# Nanobody design against a Halobacteriales DUF7344 protein

The target is a DUF7344 domain-containing protein from Halobacteriales: MAVEHGEGLPGHVVDDLLASPRRRRLLGILRREDRPVCLTELATELAAAGPDGSTEAVSAAERRAVEARLREEDVPKLLATDVVAYDSTLDALSLSGSAAQVEPRLADEP

The starting binder is a nanobody (VHH): QVQLVESGGGMVQPGGSLRLSCAASGFTVSEVVVSWVRRAPGKGPEWVSTIAPDGGYIDYADSVKGRFTISRDNAKNTLYLQMNSLKPEDTALYYCAKFDFRDGTIEVYWGQGTQVTVSS

Modelled complex:
């Protein structure tokens, strides 16, 4: 059985999830889009969050590097805590049951 | 075909130790990201630890650092979680999960869990 939404995430779990600037930006994108967003699109937008800001300037290598970090480091944590859900047909993430506990603490991210 | 079977849970007093196992079949444990996750009574899920393929990355939740150790035995296709200095707040149902990111998609599978109870 997949992990079910429980009563609530412990406070230290929420703190850990939000300690990463990349995870905060990712969750902000999902909140803004209010739809499943594919990992390639997420990785491109996250890579563009640097000083230059434009997604049109993001190289394939930059996108792939960010995507690899998302898949290995961030996605397991976010799925494990039910903050995001994954759609395998779209290769996309969306906010899920526990997101309500993190959304109020997000700054407006891109 | 893909299966994850957790074992090694039980009742233990505070300060005690347990070693959890996650026996994998249908995939090679060293080729995927594998995590331990726990769910305490009345609480949502908590990520505990992750081990990446080929030993490239291991991480722990702050609440367990220094007390828990994740490891992998490739010959037995089994993941382990050594839990020392157990506390009552470690009481939870412990799951292992695999995250396979090869071929451009994510395959995620969960075990059924093993119960750990830490009480006097």
């Amino acid at each position: 059985m997949a992990v079910e939404h429980g009563e609530g995430l412990p406070g230290h779990v929420v703190d850990d999830l939000l300690a990463s600037p990349r995870r905060r930006r990712l969750l902000g994108i999902l909140r803004r889009e209010d739809r499943p967003v594919c990992l390639t699109e997420l990785a491109t937008e996250l890579a563009a969050a640097g000083p230059d800001g434009s997604t049109e300037a993001v190289s394939a290598a930059e996108r792939r590097a960010v995507e690899a970090r998302l898949r290995e480091e961030d996605v397991p944590k976010l799925l494990a805590t039910d903050v995001v859900a994954y759609d395998s047909t779209l290769d996309a993430l969306s906010l899920s049951g526990s997101a309500a506990q993190v959304e109020p603490r997000l700054a407006d991210e891109p | 075909q893909v299966q994850l079977v957790e074992s090694g849970g039980g009742m233990v007093q505070p300060g005690g130790s347990l070693r959890l196992s996650c026996a994998a079949s249908g995939f090679t444990v060293s080729e995927v990201v594998v995590s331990w996750v726990r769910r305490a009574p009345g609480k949502g899920p908590e990520w505990v630890s992750t081990i990446a393929p080929d030993g490239g990355y291991i991480d722990y939740a702050d609440s367990v650092k220094g007390r828990f150790t994740i490891s992998r035995d490739n010959a037995k296709n089994t993941l382990y979680l050594q839990m020392n200095s157990l506390k009552p707040e470690d009481t939870a149902l412990y799951y292992c999960a695999k995250f396979d990111f090869r071929d451009g998609t994510i395959e995620v599978y969960w075990g059924q869990g093993t119960q750990v109870t830490v009480s006097s």

The site is largely helical. The target's charged Arg71, Glu72, Glu73 and Lys77 lie beside a hydrophobic surface formed by Leu39, Val75, Pro76, Leu79, Ala80 and the strand residue Tyr86. The nanobody meets this region with its three CDR loops and its framework, which also reaches the target's N-terminal segment.

Residues are numbered sequentially along each chain, not by an antibody scheme. All structures and binding outcomes here are computed, not measured in the lab.

## Candidate 1

What is the predicted binding outcome of Ile106Leu in CDR3?

Result: A large improvement. Both residues pack against target Tyr86 and make a backbone hydrogen bond to it, while leucine gives up a contact with target Leu39. The contacts do not explain the gain, though moving the side chain's branch away from the backbone may suit the loop. This becomes the working design.

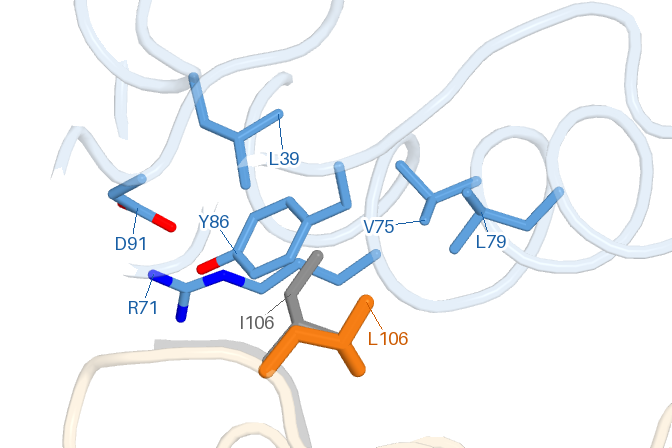
Ile106Leu, with the old side chain in gray, the new in orange, and target residues including Leu39 and Tyr86 in blue. Here and below, any dashes link polar atoms that lie close in one sampled model; the text follows the consensus of the predictions, so the two can differ.

## Candidate 2

How does Leu106Met look for binding?

Result: Poor; predicted binding deteriorates. Methionine keeps both interactions with target Tyr86 and also reaches target Val75 and Leu79, while binder Lys43 loses target Pro10. The cost of ordering a more flexible side chain may outweigh the added packing. Leucine stays.

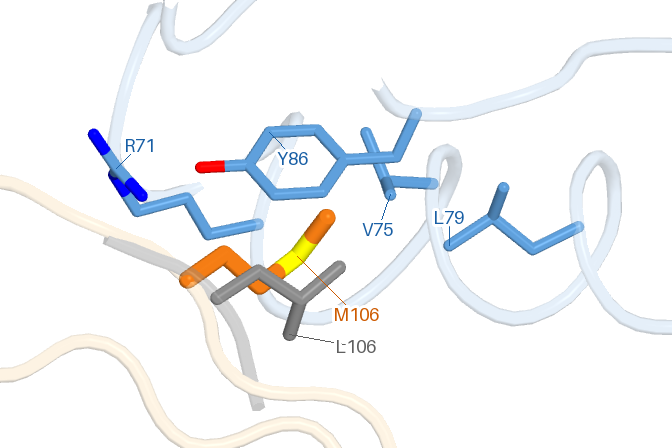
Leu106Met beside target Val75, Leu79 and Tyr86.

## Candidate 3

Is Tyr57Phe + Phe99Tyr predicted to be better, worse or a tie?

Result: Far worse. In CDR2, Phe57 still lies against target Glu72 and Glu73. In CDR3, Tyr99 keeps target Pro76 and Leu79 and adds a hydrogen bond to the Pro76 backbone.

Elsewhere, binder Leu106 gains target Leu79 but loses its backbone hydrogen bond, binder Trp110 leaves target Ala80, and binder Asp59 nears the like-charged target Glu73. These shifts suggest a disturbed fit, which either change could cause. Neither is kept.

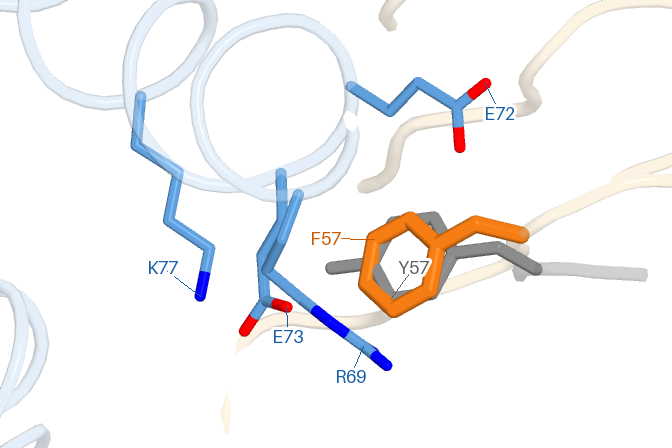
Tyr57Phe beside target Glu72, Glu73 and Lys77.

## Candidate 4

Does Phe101Trp + Thr105Ser in CDR3 leave affinity intact?

Result: No, predicted affinity actually increases. Trp101 keeps phenylalanine's contacts with target Arg71 and Val75, extends to Leu39 and Tyr86, and hydrogen-bonds to the Arg71 backbone. Binder residue 105 only grazes target Tyr86, Ser88 and Asp91, before and after. The larger indole ring and its NH donor are the likelier cause, although neither change is tested alone. Both join the working design.

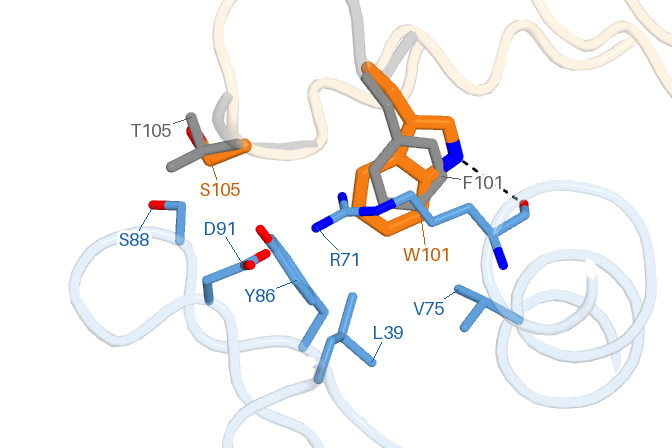
Phe101Trp + Thr105Ser among target Leu39, Arg71, Val75, Tyr86 and Ser88.

## Candidate 5

What does Val33Lys in CDR1 do to predicted binding?

Result: It causes a large reduction. Valine rests against target Glu72, which lysine could in principle pair with, yet the variant has no reliably modelled binding position. A long, charged side chain may not fit here. Valine stays.

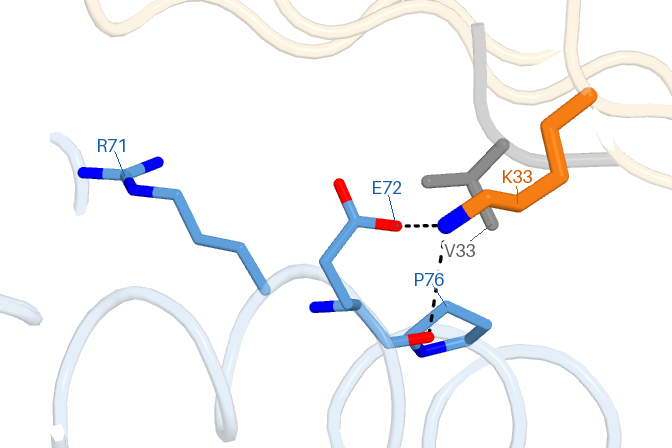
Val33Lys near target Arg71, Glu72 and Pro76.

## Candidate 6

How does Thr50Tyr + Leu106Tyr look for binding?

Result: Very poor; predicted binding falls sharply. In the working design, CDR2's Thr50 just brushes target Glu72 and Pro76, and Leu106 sits against target Tyr86. With two tyrosines, the binder cannot be placed with confidence. Either ring might crowd the interface, and both are dropped.

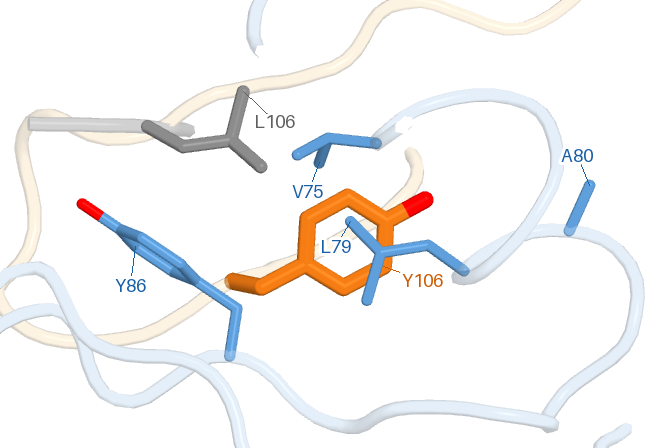
Leu106Tyr, laid onto the earlier design's pose, near target Val75, Leu79 and Tyr86.

## Candidate 7

Which label fits the prediction for Tyr57Asn: better, worse or tie?

Result: Worse, by a wide margin. Tyrosine spans target Glu72 and Glu73, whereas the shorter asparagine makes no lasting contact. Binder Asp62 gains packing and a backbone hydrogen bond with target Asp16, apparently too little to replace the ring's broad surface. Tyrosine stays.

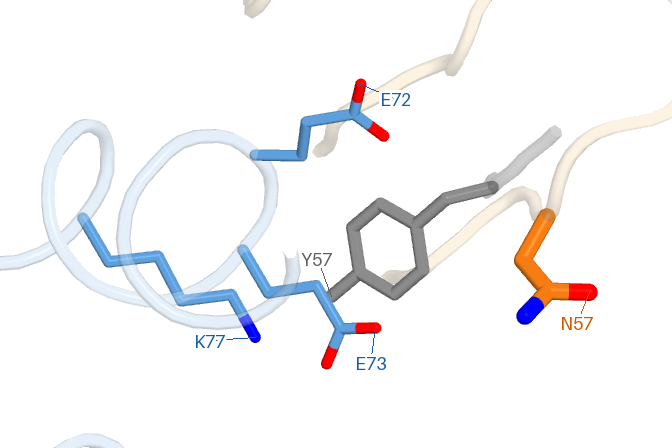
Tyr57Asn beside target Glu72, Glu73 and Lys77.

## Candidate 8

Does Phe99Leu leave affinity intact?

Result: No, predicted affinity drops steeply. Phenylalanine covers target Pro76 and Leu79, but leucine reaches only Pro76. Framework residues Pro45 and Trp110 also lose target Leu9 and Ala80, respectively. Hydrophobicity alone seems insufficient, and the ring may help seat the framework. Phenylalanine stays.

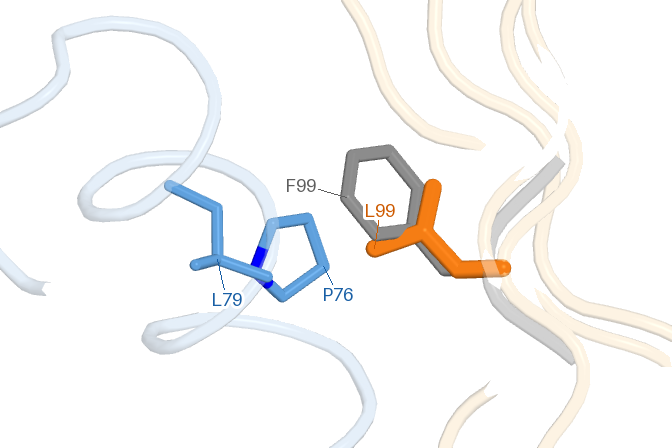
Phe99Leu beside target Pro76 and Leu79.

## Candidate 9

What is the predicted binding outcome of Trp101Asp?

Result: A large reduction. Tryptophan contacts target Leu39, Arg71, Val75 and Tyr86, while the aspartate variant yields no dependable model of the complex. A small, charged group is probably a poor match for this mostly nonpolar patch, despite the arginine. Tryptophan stays.

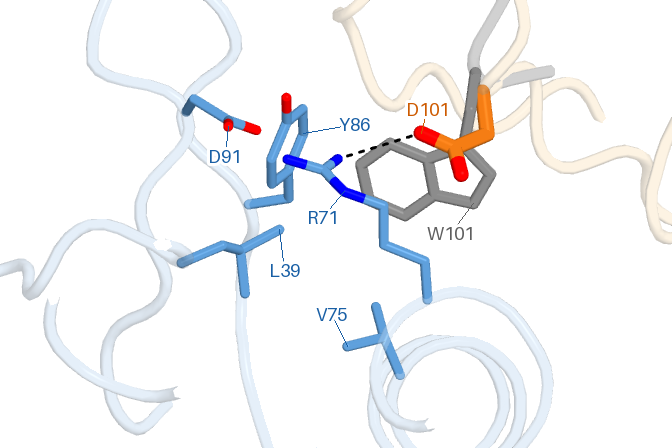
Trp101Asp among target Leu39, Arg71, Val75 and Tyr86.

## Candidate 10

How does Gly104Leu + Leu106Phe in CDR3 look for binding?

Result: Very poor; modelled binding deteriorates greatly. Gly104 lightly touches target Arg71 and Asp91, whereas Leu104 skims Ser88. Binder Phe106 and Val108 gain target Leu79, and Phe106 still packs against target Tyr86, but its backbone hydrogen bond is gone. Added bulk or the loss of glycine's flexibility may reshape the loop. Neither change is kept.

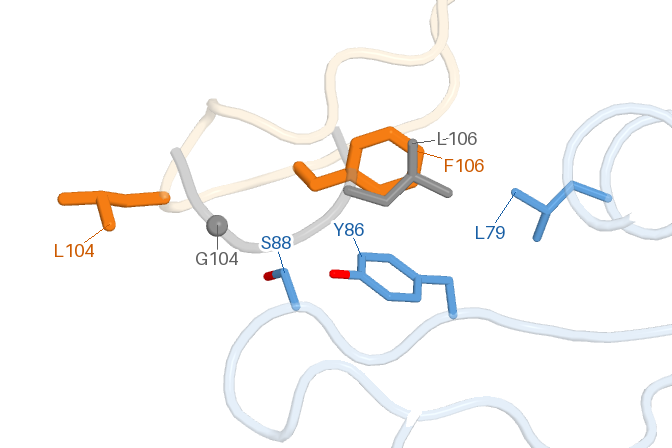
Gly104Leu + Leu106Phe, with the old binder laid onto the new pose, near target Leu79, Tyr86 and Ser88.

## Candidate 11

Is Tyr57Asn + Val108Trp predicted to be better, worse or a tie?

Result: Far worse. Asn57 again lets go of target Glu72 and Glu73. In CDR3, Trp108 packs against target Leu79, which valine hardly reaches. Tyr57Asn is already very costly alone, so the tryptophan fails to rescue it, and its own effect is unknown. Both are dropped.

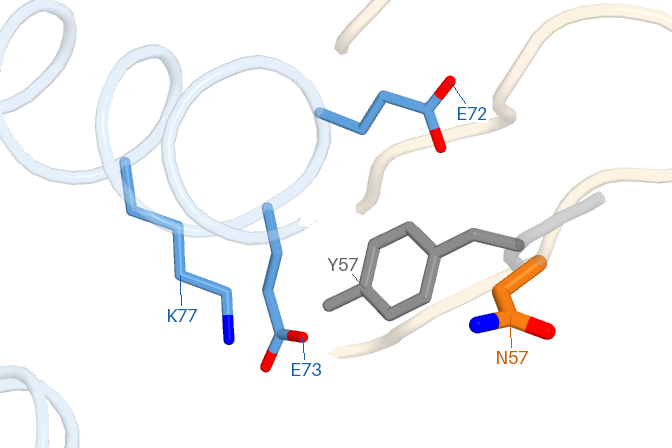
Tyr57Asn near target Glu72, Glu73 and Lys77.

## Candidate 12

Does Tyr57Leu preserve affinity?

Result: No, predicted affinity drops. Leucine holds target Glu73 but loses Glu72, while binder Ser105 gains packing against target Ser88. Keeping part of tyrosine's footprint may explain why leucine costs less than asparagine. Tyrosine stays.

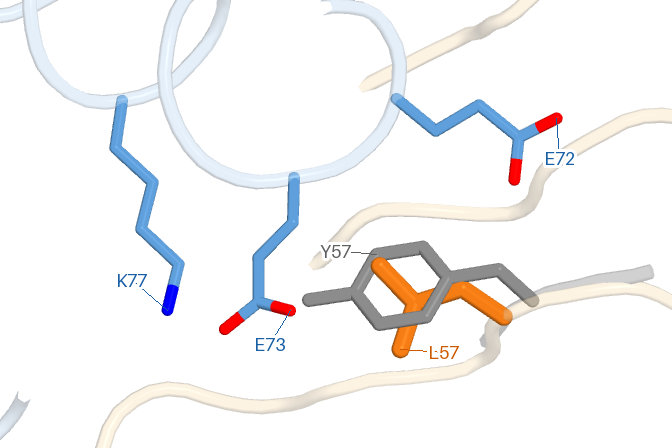
Tyr57Leu beside target Glu72, Glu73 and Lys77.

## Candidate 13

What is the predicted binding outcome of Val33Ile + Glu107Ser?

Result: An improvement. Isoleucine rests against target Glu72 as valine does, and CDR3 residue 107 has no persistent target contact in either form, so the contacts leave the gain unexplained. Isoleucine may fill the space better, or removing a negative charge may help against this acidic target. Both changes enter the working design.

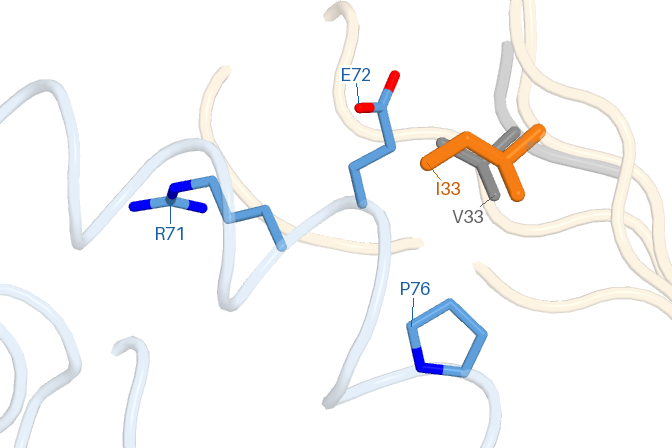
Val33Ile near target Arg71, Glu72 and Pro76.

## Candidate 14

How does Tyr57His + Trp101Tyr look for binding?

Result: Poor; predicted binding weakens. His57 retains target Glu73 but not Glu72. Tyr101 keeps the packing and backbone hydrogen bond with target Arg71, but loses Leu39, Val75 and Tyr86. Both smaller side chains cover less of the target, and either could account for the decline. Neither is kept.

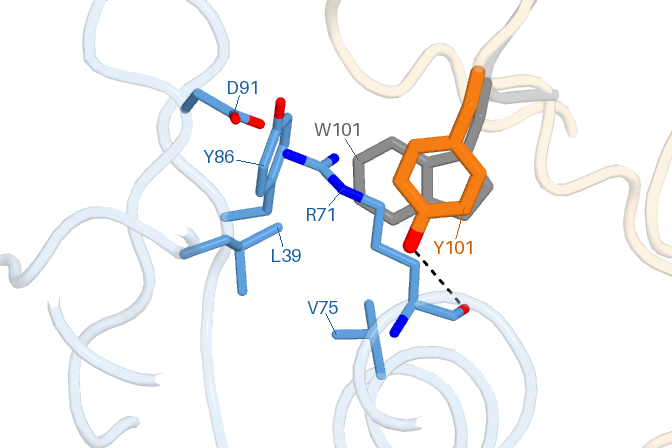
Trp101Tyr among target Leu39, Arg71, Val75 and Tyr86.

## Candidate 15

Which label fits the prediction for Phe99Pro: better, worse or tie?

Result: Much worse. The ring that covers target Pro76 and Leu79 is removed, and no trustworthy binding arrangement emerges. Proline also restricts the backbone and lacks an amide hydrogen, which may distort the start of CDR3. Phenylalanine stays.

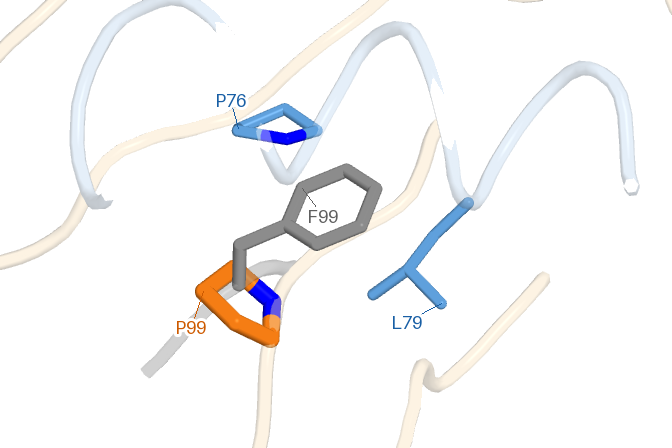
Phe99Pro, laid onto the earlier design's pose, beside target Pro76 and Leu79.

## Candidate 16

Does Phe99Trp + Trp101Met leave affinity intact?

Result: No, predicted affinity falls sharply. The complex is too uncertain to assign new contacts. Tryptophan may be too large for phenylalanine's place on target Pro76 and Leu79, while methionine lacks the indole's breadth and its NH donor near target Arg71. The two effects cannot be separated, and both changes are dropped.

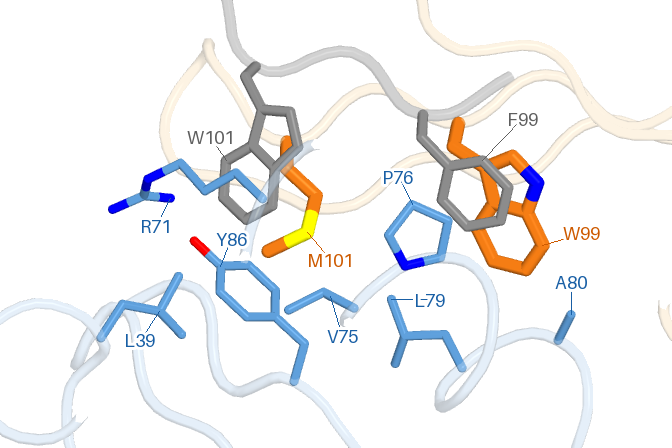
Phe99Trp + Trp101Met with target Arg71, Val75, Pro76, Leu79 and Tyr86.

## Candidate 17

What is the predicted binding outcome of Ser105Arg?

Result: No meaningful shift. Serine only grazes target Tyr86, Ser88 and Asp91. Arginine packs against the latter two but forms no salt bridge with the aspartate, and its added contact seems to be worth little. Serine stays.

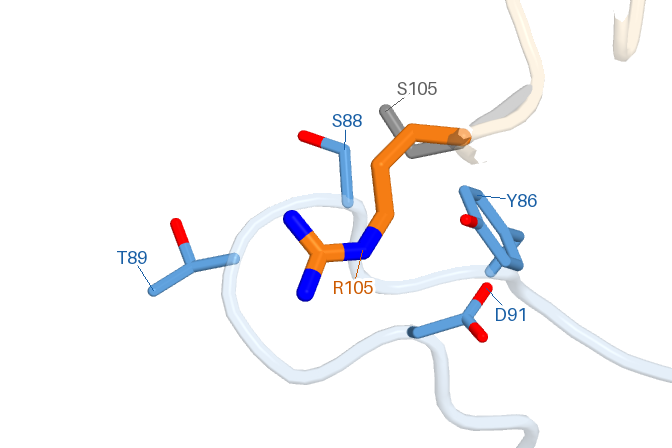
Ser105Arg near target Tyr86, Ser88 and Asp91.

## Candidate 18

How does Ser105Ala look for binding?

Result: Unremarkable, with predicted binding essentially unchanged. Alanine replaces serine's glancing contacts with packing against target Ser88. Together with the arginine result, this suggests a tolerant position that does not need a hydroxyl. The working design keeps serine.

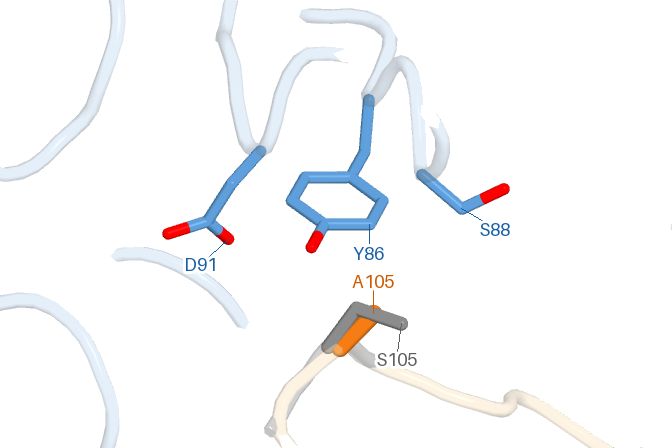
Ser105Ala near target Tyr86, Ser88 and Asp91.

## Candidate 19

With Ile33 and Ser107 now in the binder, is Trp101Asp predicted to be better, worse or a tie?

Result: Far worse again. Aspartate scarcely reaches target Arg71, losing the hydrogen bond to its backbone and the packing against Leu39, Val75 and Tyr86. This supports the inference that the patch favors a broad aromatic side chain. Tryptophan stays.

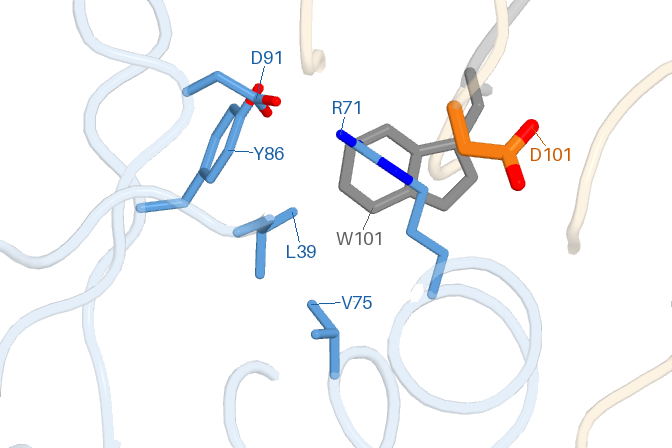
Trp101Asp with target Leu39, Arg71, Val75 and Tyr86.

## What does this target want from a binder?

The best design is candidate 13, which carries Val33Ile + Phe101Trp + Thr105Ser + Ile106Leu + Glu107Ser. Its interface is modelled with confidence, and its predicted binding is far better than that of the starting nanobody.

Its sequence is: QVQLVESGGGMVQPGGSLRLSCAASGFTVSEVIVSWVRRAPGKGPEWVSTIAPDGGYIDYADSVKGRFTISRDNAKNTLYLQMNSLKPEDTALYYCAKFDWRDGSLSVYWGQGTQVTVSS

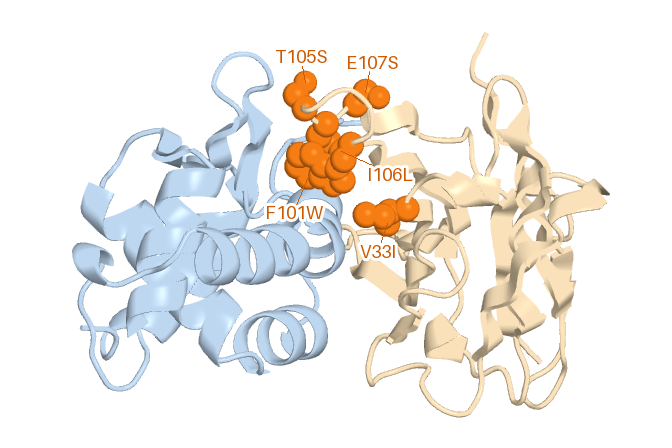
The final complex, with the target in pale blue, the binder in pale orange and the side chains that differ from the start as orange spheres.

The predictions favor closely fitted hydrophobic side chains in CDR3. Binder Phe99 covers target Pro76 and Leu79. Binder Trp101 spans target Leu39, Val75 and Tyr86 and hydrogen-bonds to the Arg71 backbone. At binder position 106, which packs and makes a backbone hydrogen bond with target Tyr86, leucine does better than isoleucine or methionine.

Target Glu72 and Glu73 appear to reward packing too, from the ring of binder Tyr57 and, for Glu72, a branched hydrophobic residue at binder position 33. The framework, never varied here, supplies the rest, including Pro45 against target Leu9, Ala80 and Thr81 and a hydrogen bond from Glu46 to target His12, alongside a salt bridge from CDR2's Asp59 to target Lys77.

Binder position 105 accepts serine, alanine or arginine about equally. The predictions argue against lysine at 33, aspartate at 101, and smaller side chains at 57 or 99. Larger rings at 99 and aromatics at 106 also fare badly, though they are only tested alongside other changes.